Researcher: The target is the PRD domain protein EF_0829/AHA_3910 from Morganellaceae, and the site is a mostly helical surface with adjoining loops.

The target sequence: MVKNNLEPMEVTKELLLTISDRLKEIGSYTTNIQQQMMESHVKAMVLRAKTGELLPAVDKSLFTDISLESMQLAEQIINMLPGLAIEEAWLLSVHFEIARANS

The starting binder, a nanobody: QVKLQQSGGGLVQPGGSLRLSCAASESIDLTIRMGWYRQAPGNQRELVATIRFFGLTRYADSVKGRFTISRDNAKNTVYLQMNNLEPGDTAVYYCNLAYLWDSGELHDYWGQGTQVTVSS

Co-folded model of the target and the binder:
Amino acid sequence: MVKNNLEPMEVTKELLLTISDRLKEIGSYTTNIQQQMMESHVKAMVLRAKTGELLPAVDKSLFTDISLESMQLAEQIINMLPGLAIEEAWLLSVHFEIARANS
Amino acid sequence: QVKLQQSGGGLVQPGGSLRLSCAASESIDLTIRMGWYRQAPGNQRELVATIRFFGLTRYADSVKGRFTISRDNAKNTVYLQMNNLEPGDTAVYYCNLAYLWDSGELHDYWGQGTQVTVSS
């Protein structure tokens, strides 16, 4: 669990380093544009964790075809922050699955 | 704001074919699901076909083997090829995209609707 008193920028950097290491471990990578989109999403997620703002509800069935690897990584990342709903993992996993599809 | 522009409907005889198109104003690379739904007068909107960004397709039982959903990411367009049309396929057809924004928010966008009429 990343400490709640860190600045959002520092928390975001820590999560992105973890993501980068984990993507390398599974042989996945992002293109430049994919990386920019993922970084923006992680930053927004960190801010939601700090403010307590919730995402609108999403239909779980949209994510049934995401690989176990991508979903497990997403769950790992959201569990590094306090108070994030499981829906954050579902949405974040899309970026990891896109990265996985590149290889 | 994603806008969806539909085309390709019309009047056709039973056994005929039509191809519906749905062009998006934004890149569809981050669409989680693209789909076609239809609504006949007096009925609820029903699923016809969906395609995920991984290529996985699903079809309503009533259209399996006759309809094919596809996409062309370079043209930001999703298609529904409808073959061997029956009078029961008469409806307004709507395309839908579930689009993931860079904020991490998921938004649904709907096309304006395209009338398909199958009659002899």

How do they meet?

Modeller: All structures and outcomes here are computed, not measured, with binding inferred from how each modelled interface is rated. Numbering is sequential along each chain, without an antibody scheme. The binder's CDR loops cover hydrophobic target residues, including Met37, Leu62, Val94 and Ile98, and polar ones such as His41, Arg48, Asp65 and Glu97.

Researcher: In the binder's CDR2, Phe54 rests against target Asp65, Ile66 and Glu97. What does Phe54Leu do?

Modeller: It is predicted to improve binding, and this candidate becomes the parent sequence, the base for further edits. Leu54 keeps only the contact with target Glu97. A smaller side chain may fit this acidic edge more comfortably, though the contacts alone don't explain the gain.

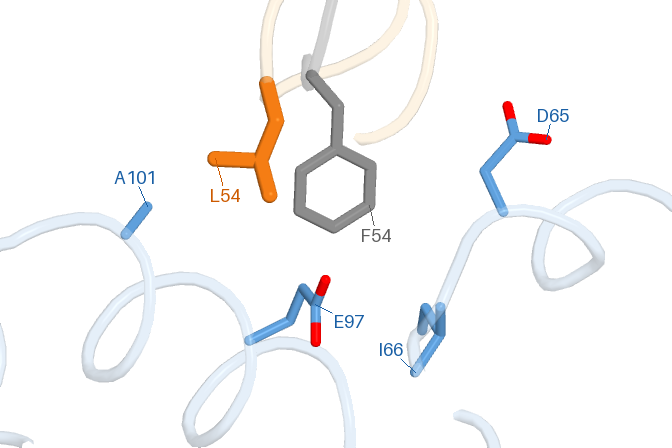
Phe54Leu, with the old side chain in gray, the new one in orange, and target Asp65, Ile66, Glu97 and Ala101 in blue. Throughout, dashed lines are the polar contacts of just the one model drawn; only those that persist from model to model count as bonds in the text.

Researcher: Asp102 in CDR3 touches target Met37 and Ser40 and shares a backbone-to-backbone hydrogen bond with His41. What about Asp102Asn?

Modeller: Predicted binding is about the same, so Asp stays. Asn keeps the target Met37 and His41 interactions and makes a backbone hydrogen bond with Ser40. The backbone probably matters more here than the charge.

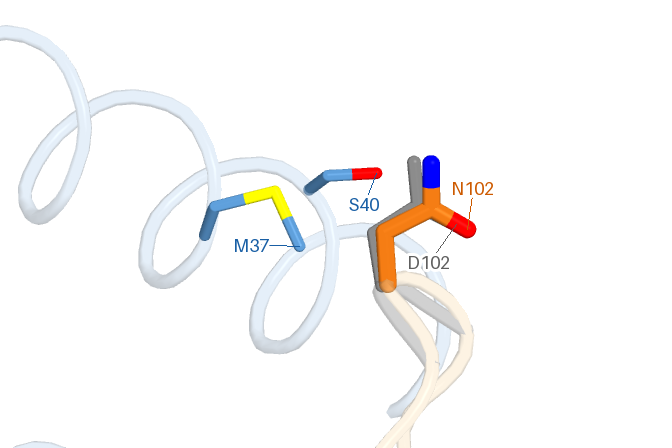
Asp102Asn beside target Met37 and Ser40.

Researcher: And Leu56Ile, where the CDR2 leucine lies against target Asp65?

Modeller: That edit is computed to be roughly neutral and is not kept. Ile touches the same aspartate, so either branching pattern seems acceptable.

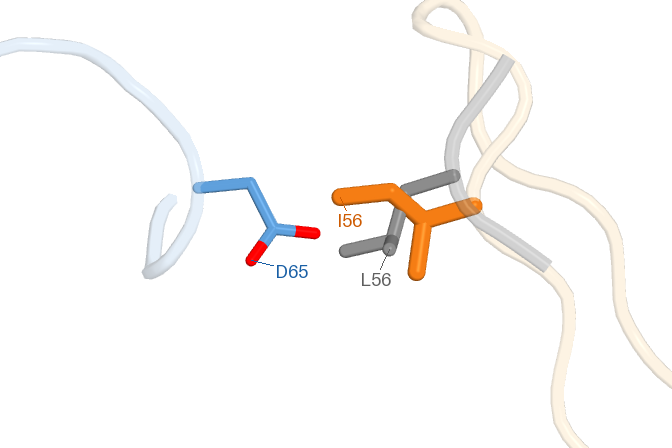
Leu56Ile next to target Asp65.

Researcher: Leu30 in CDR1 contacts target Met37. How does Leu30Glu fare?

Modeller: It is predicted to impair binding severely, and the parent sequence stands. The nanobody can no longer be placed reliably, so there are no new contacts to read. A carboxylate is plausibly a poor partner for methionine's nonpolar side chain.

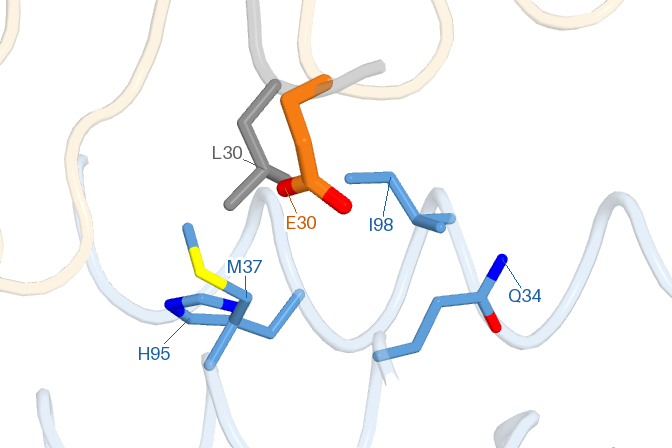
Leu30Glu with target Gln34, Met37, His95 and Ile98.

Researcher: Phe53 in CDR2 sits against target Ile66, Val94, Glu97 and Ile98, while Gly104 in CDR3 grazes target His41, Arg48, Leu55 and Leu91. What happens with Phe53Trp plus Gly104Tyr?

Modeller: The pair is computed to be highly unfavorable and is dropped. No dependable binding arrangement emerges. Both edits add bulk and could crowd the interface, but their effects can't be separated.

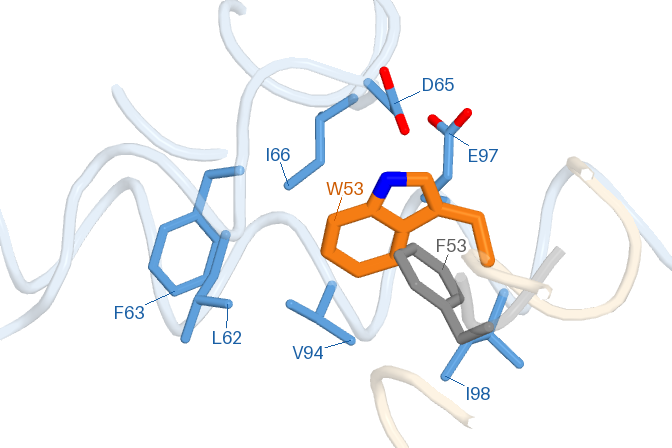
Phe53Trp among target residues including Ile66, Val94, Glu97 and Ile98.

Researcher: Another candidate combines Gly104Ser, at that lightly touching glycine, with Ile32Val in CDR1, where Ile meets target Phe63 and Val94. What is the prediction?

Modeller: These edits are predicted to impair binding greatly, and neither is kept. The complex has no well-defined geometry. Valine may fall short of the hydrophobic patch, or serine may disturb a loop shape that needs glycine.

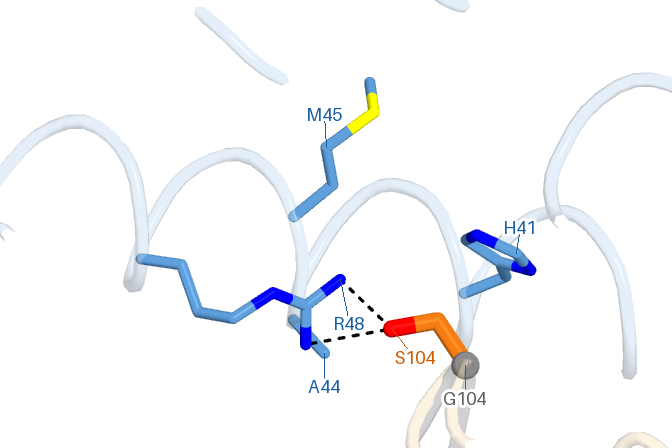
Gly104Ser near target His41, Ala44, Met45 and Arg48.

Researcher: Arg33 in CDR1 leans on target Leu62. What if Arg33Ser comes with Gly104Glu, at the glycine near target Arg48?

Modeller: This is computed to be strongly unfavorable, leaving the parent sequence unchanged. The binder's placement is uncertain. Serine could give up nonpolar contact, and glutamate brings bulk and charge where there was no side chain, so either might be responsible.

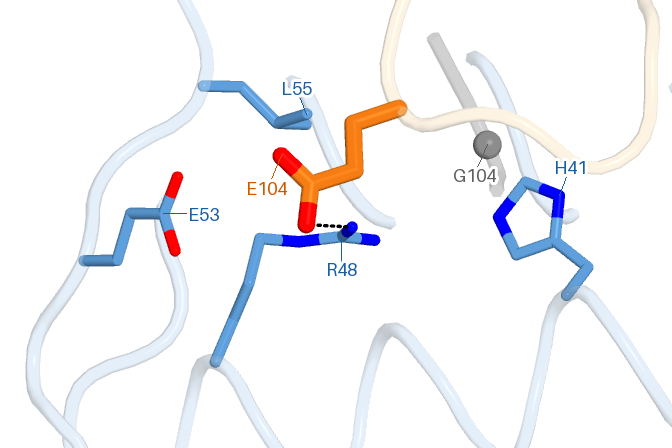
Gly104Glu with target His41, Arg48, Glu53 and Leu55.

Researcher: How about Ile32Thr with Leu106Ile? Binder Ile32 contacts target Phe63 and Val94, and Leu106 in CDR3 contacts target Val58.

Modeller: Together they are predicted to impair binding sharply and are discarded. There is no trustworthy complex to inspect. Threonine is shorter and more polar than isoleucine, which may suit that patch poorly, but altered branching at binder position 106 could also contribute.

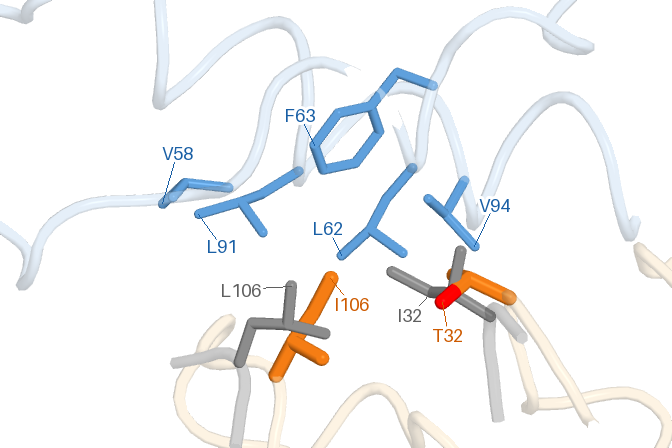
Leu106Ile and Ile32Thr with target Val58, Leu62, Phe63, Leu91 and Val94.

Researcher: What does Arg33Asn do alone, given the arginine's contact with target Leu62?

Modeller: It makes little difference to predicted binding, and Arg remains. Asn still reaches target Leu62, suggesting that this contact needs neither arginine's length nor its charge.

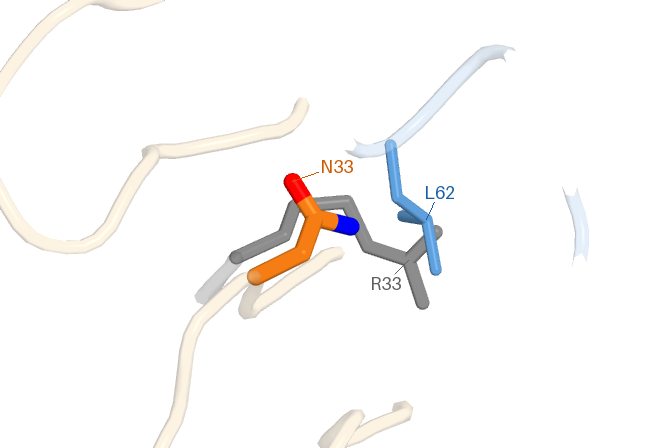
Arg33Asn beside target Leu62.

Researcher: And Ile32Gln alone, replacing the isoleucine against target Phe63 and Val94?

Modeller: That edit is computed to be very unfavorable, so Ile stays. The nanobody finds no convincing position, and here the loss belongs to a single edit. Together with the Val and Thr candidates, it suggests that this patch prefers a hydrophobic side chain of isoleucine's size.

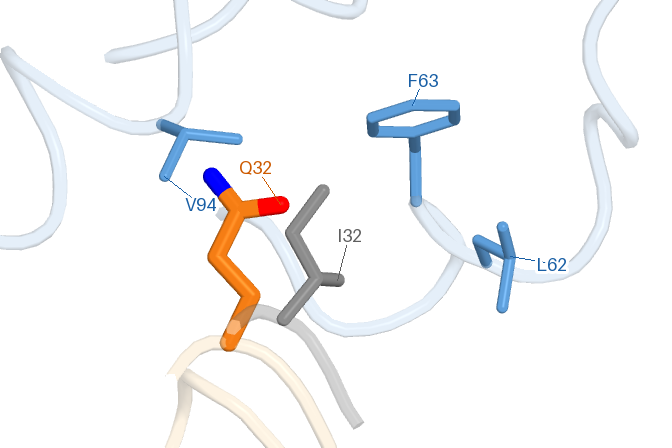
Ile32Gln overlaid on the parent sequence's pose, with target Leu62, Phe63 and Val94.

Researcher: Arg52 in CDR2 hydrogen-bonds to the backbone of target Ser61 and Leu62, rests on Leu62 and forms a salt bridge with Asp65. Ser103 in CDR3 has a backbone hydrogen bond with target Arg48. What do Arg52Asn and Ser103Asn do?

Modeller: They are predicted to improve binding substantially, and both enter the parent sequence. Asn52 hydrogen-bonds to target Asp65, and Asn103 keeps the backbone bond with Arg48. Target Asp65 also gains a salt bridge with binder Arg58 and a contact with binder Leu54. Binder Asp102 trades its packing against target Ser40 for a backbone hydrogen bond. Shortening residue 52 may let CDR2 gather around the aspartate, although neither edit can be credited alone.

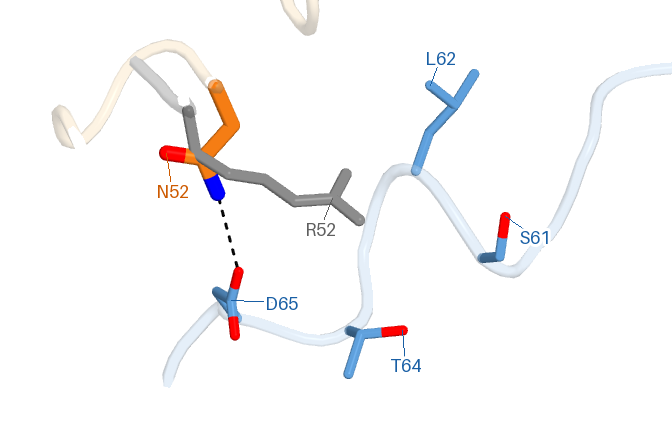
Arg52Asn with target Ser61, Leu62, Thr64 and Asp65.

Researcher: On this parent sequence, what about Leu56Ile with Gly104Glu? The leucine touches target Asp65, and the glycine still skims target His41, Arg48, Leu55 and Leu91.

Modeller: The combination is computed to be markedly unfavorable and is not adopted. Ile56 keeps its contact. Glu104 presses against target His41 and Arg48 and forms a salt bridge with the latter, but also approaches the negatively charged Glu88. Binder Ala98 loses contact with target Leu62, and binder Glu105 moves away from target Glu53. Since Leu56Ile alone is neutral in an earlier background, the glutamate is the likelier cause. Every candidate replacing this glycine fares badly, hinting at limited room or a required loop shape, though each carries another edit.

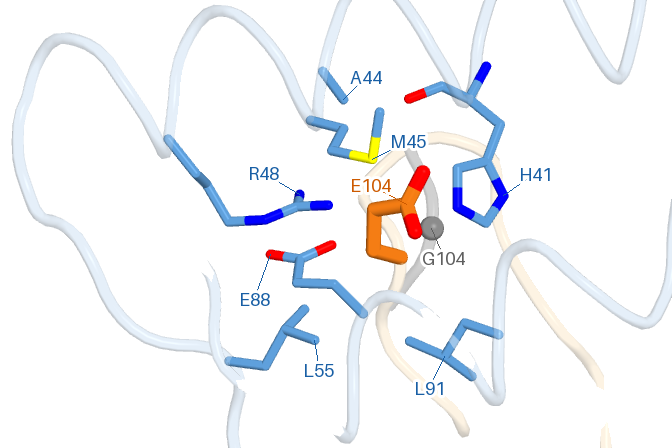
Gly104Glu among target residues including His41, Arg48, Glu88 and Leu91.

Researcher: Binder Arg33 now forms a salt bridge with target Asp59 besides touching Leu62, and binder Phe53 still meets target Ile66, Val94, Glu97 and Ile98. How do Arg33Ser and Phe53Trp fare?

Modeller: They are predicted to impair binding heavily, so both are left out. Ser33 loses the salt bridge and only brushes target Leu62, while Trp53 retains just Ile66. Binder Leu54 also parts from target Glu97, and binder Ala98 from target Leu62. The larger ring may not seat properly, but the lost arginine could matter too.

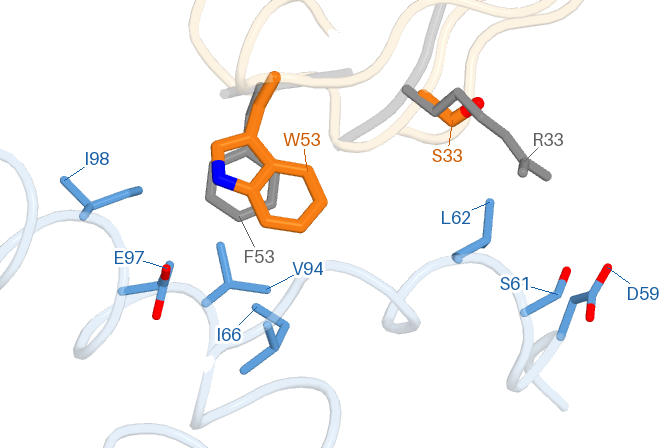
Phe53Trp and Arg33Ser with target residues including Asp59, Leu62, Ile66 and Val94.

Researcher: Consider Leu56Ile with Ala98Ile. The leucine lies against target Asp65, and the alanine, in CDR3, against target Leu62. What follows?

Modeller: This candidate is computed to be favorable and becomes the parent sequence. Both isoleucines keep those partners, while binder Ile32 loses contact with target Phe63. A larger hydrophobic side chain at binder position 98 may cover target Leu62 better. That fits the earlier neutral result for Leu56Ile, but Ala98Ile is not assessed alone.

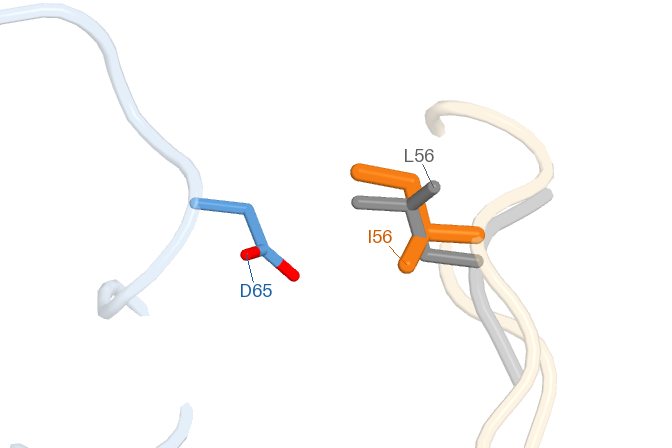
Leu56Ile alongside target Asp65.

Researcher: What about Phe53Trp with Asn103Trp? The phenylalanine contacts target Ile66, Val94, Glu97 and Ile98, and the asparagine has its backbone bond with target Arg48.

Modeller: The pair is predicted to impair binding by a wide margin and is set aside. Trp103 preserves the backbone bond, but Trp53 touches only target Ile66 and Glu97, and binder Asp102 loses its hydrogen bond with target Ser40. Tryptophan again misses target Val94 and Ile98, which suggests a shape mismatch without clearing the other edit.

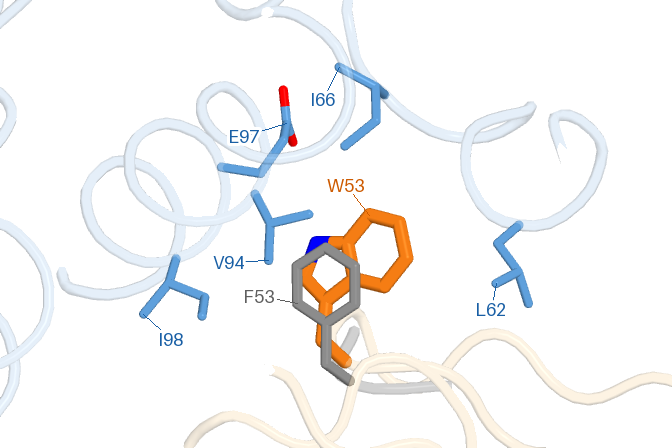
Phe53Trp with target Leu62, Ile66, Val94, Glu97 and Ile98.

Researcher: In CDR3, Tyr99 has no consistent target contact, and Trp101 only grazes target Met37. What do Tyr99Asp and Trp101Leu change?

Modeller: Computed binding is essentially unchanged, so the parent sequence stays. Neither new residue holds a lasting contact. Binder Leu100 gains contact with target His41, while binder Asp102 loses target Met37. The edited side chains probably contribute little to the interface.

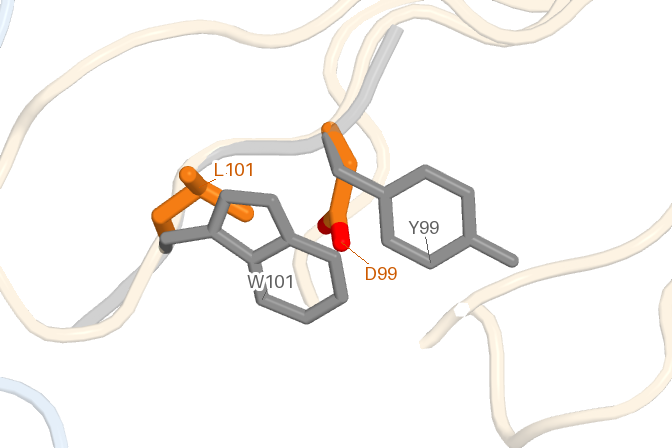
Trp101Leu and Tyr99Asp, with no target residue close enough to draw.

Researcher: Which design comes out best overall?

Modeller: The one carrying Arg52Asn, Phe54Leu, Leu56Ile, Ala98Ile and Ser103Asn. These edits together are predicted to improve binding greatly over the start, and the interface is modelled with confidence.

Its sequence: QVKLQQSGGGLVQPGGSLRLSCAASESIDLTIRMGWYRQAPGNQRELVATINFLGITRYADSVKGRFTISRDNAKNTVYLQMNNLEPGDTAVYYCNLIYLWDNGELHDYWGQGTQVTVSS

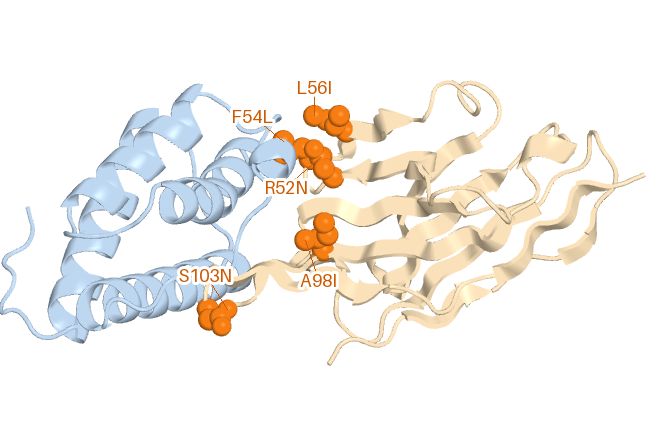
The whole final complex, with the target in pale blue, the binder in pale orange and the side chains that differ from the start as orange spheres.

Researcher: What does this target want from a binder?

Modeller: The predictions favor well-fitted hydrophobic side chains: binder Leu30 on target Met37, binder Ile32 on target Leu62 and Val94, and binder Phe53 across target Ile66, Val94 and Ile98. Binder Ile98 also covers target Leu62.

Around target Asp65, they favor a hydrogen bond from binder Asn52 and a salt bridge from binder Arg58, with aliphatic residues at 54 and 56. Binder positions 102 and 103 supply backbone hydrogen bonds with target Ser40, His41 and Arg48. Asp or Asn serves at 102, and the best design has Asn at 103. Binder position 33 tolerates Asn, at least in an earlier background, and 99 and 101 appear permissive.

The predictions argue most directly against Glu at binder position 30 and Gln at 32. From paired edits only, they also discourage shrinking Ile32, placing Ser at 33 or Trp at 53, and replacing Gly104, even with a residue that gains a salt bridge.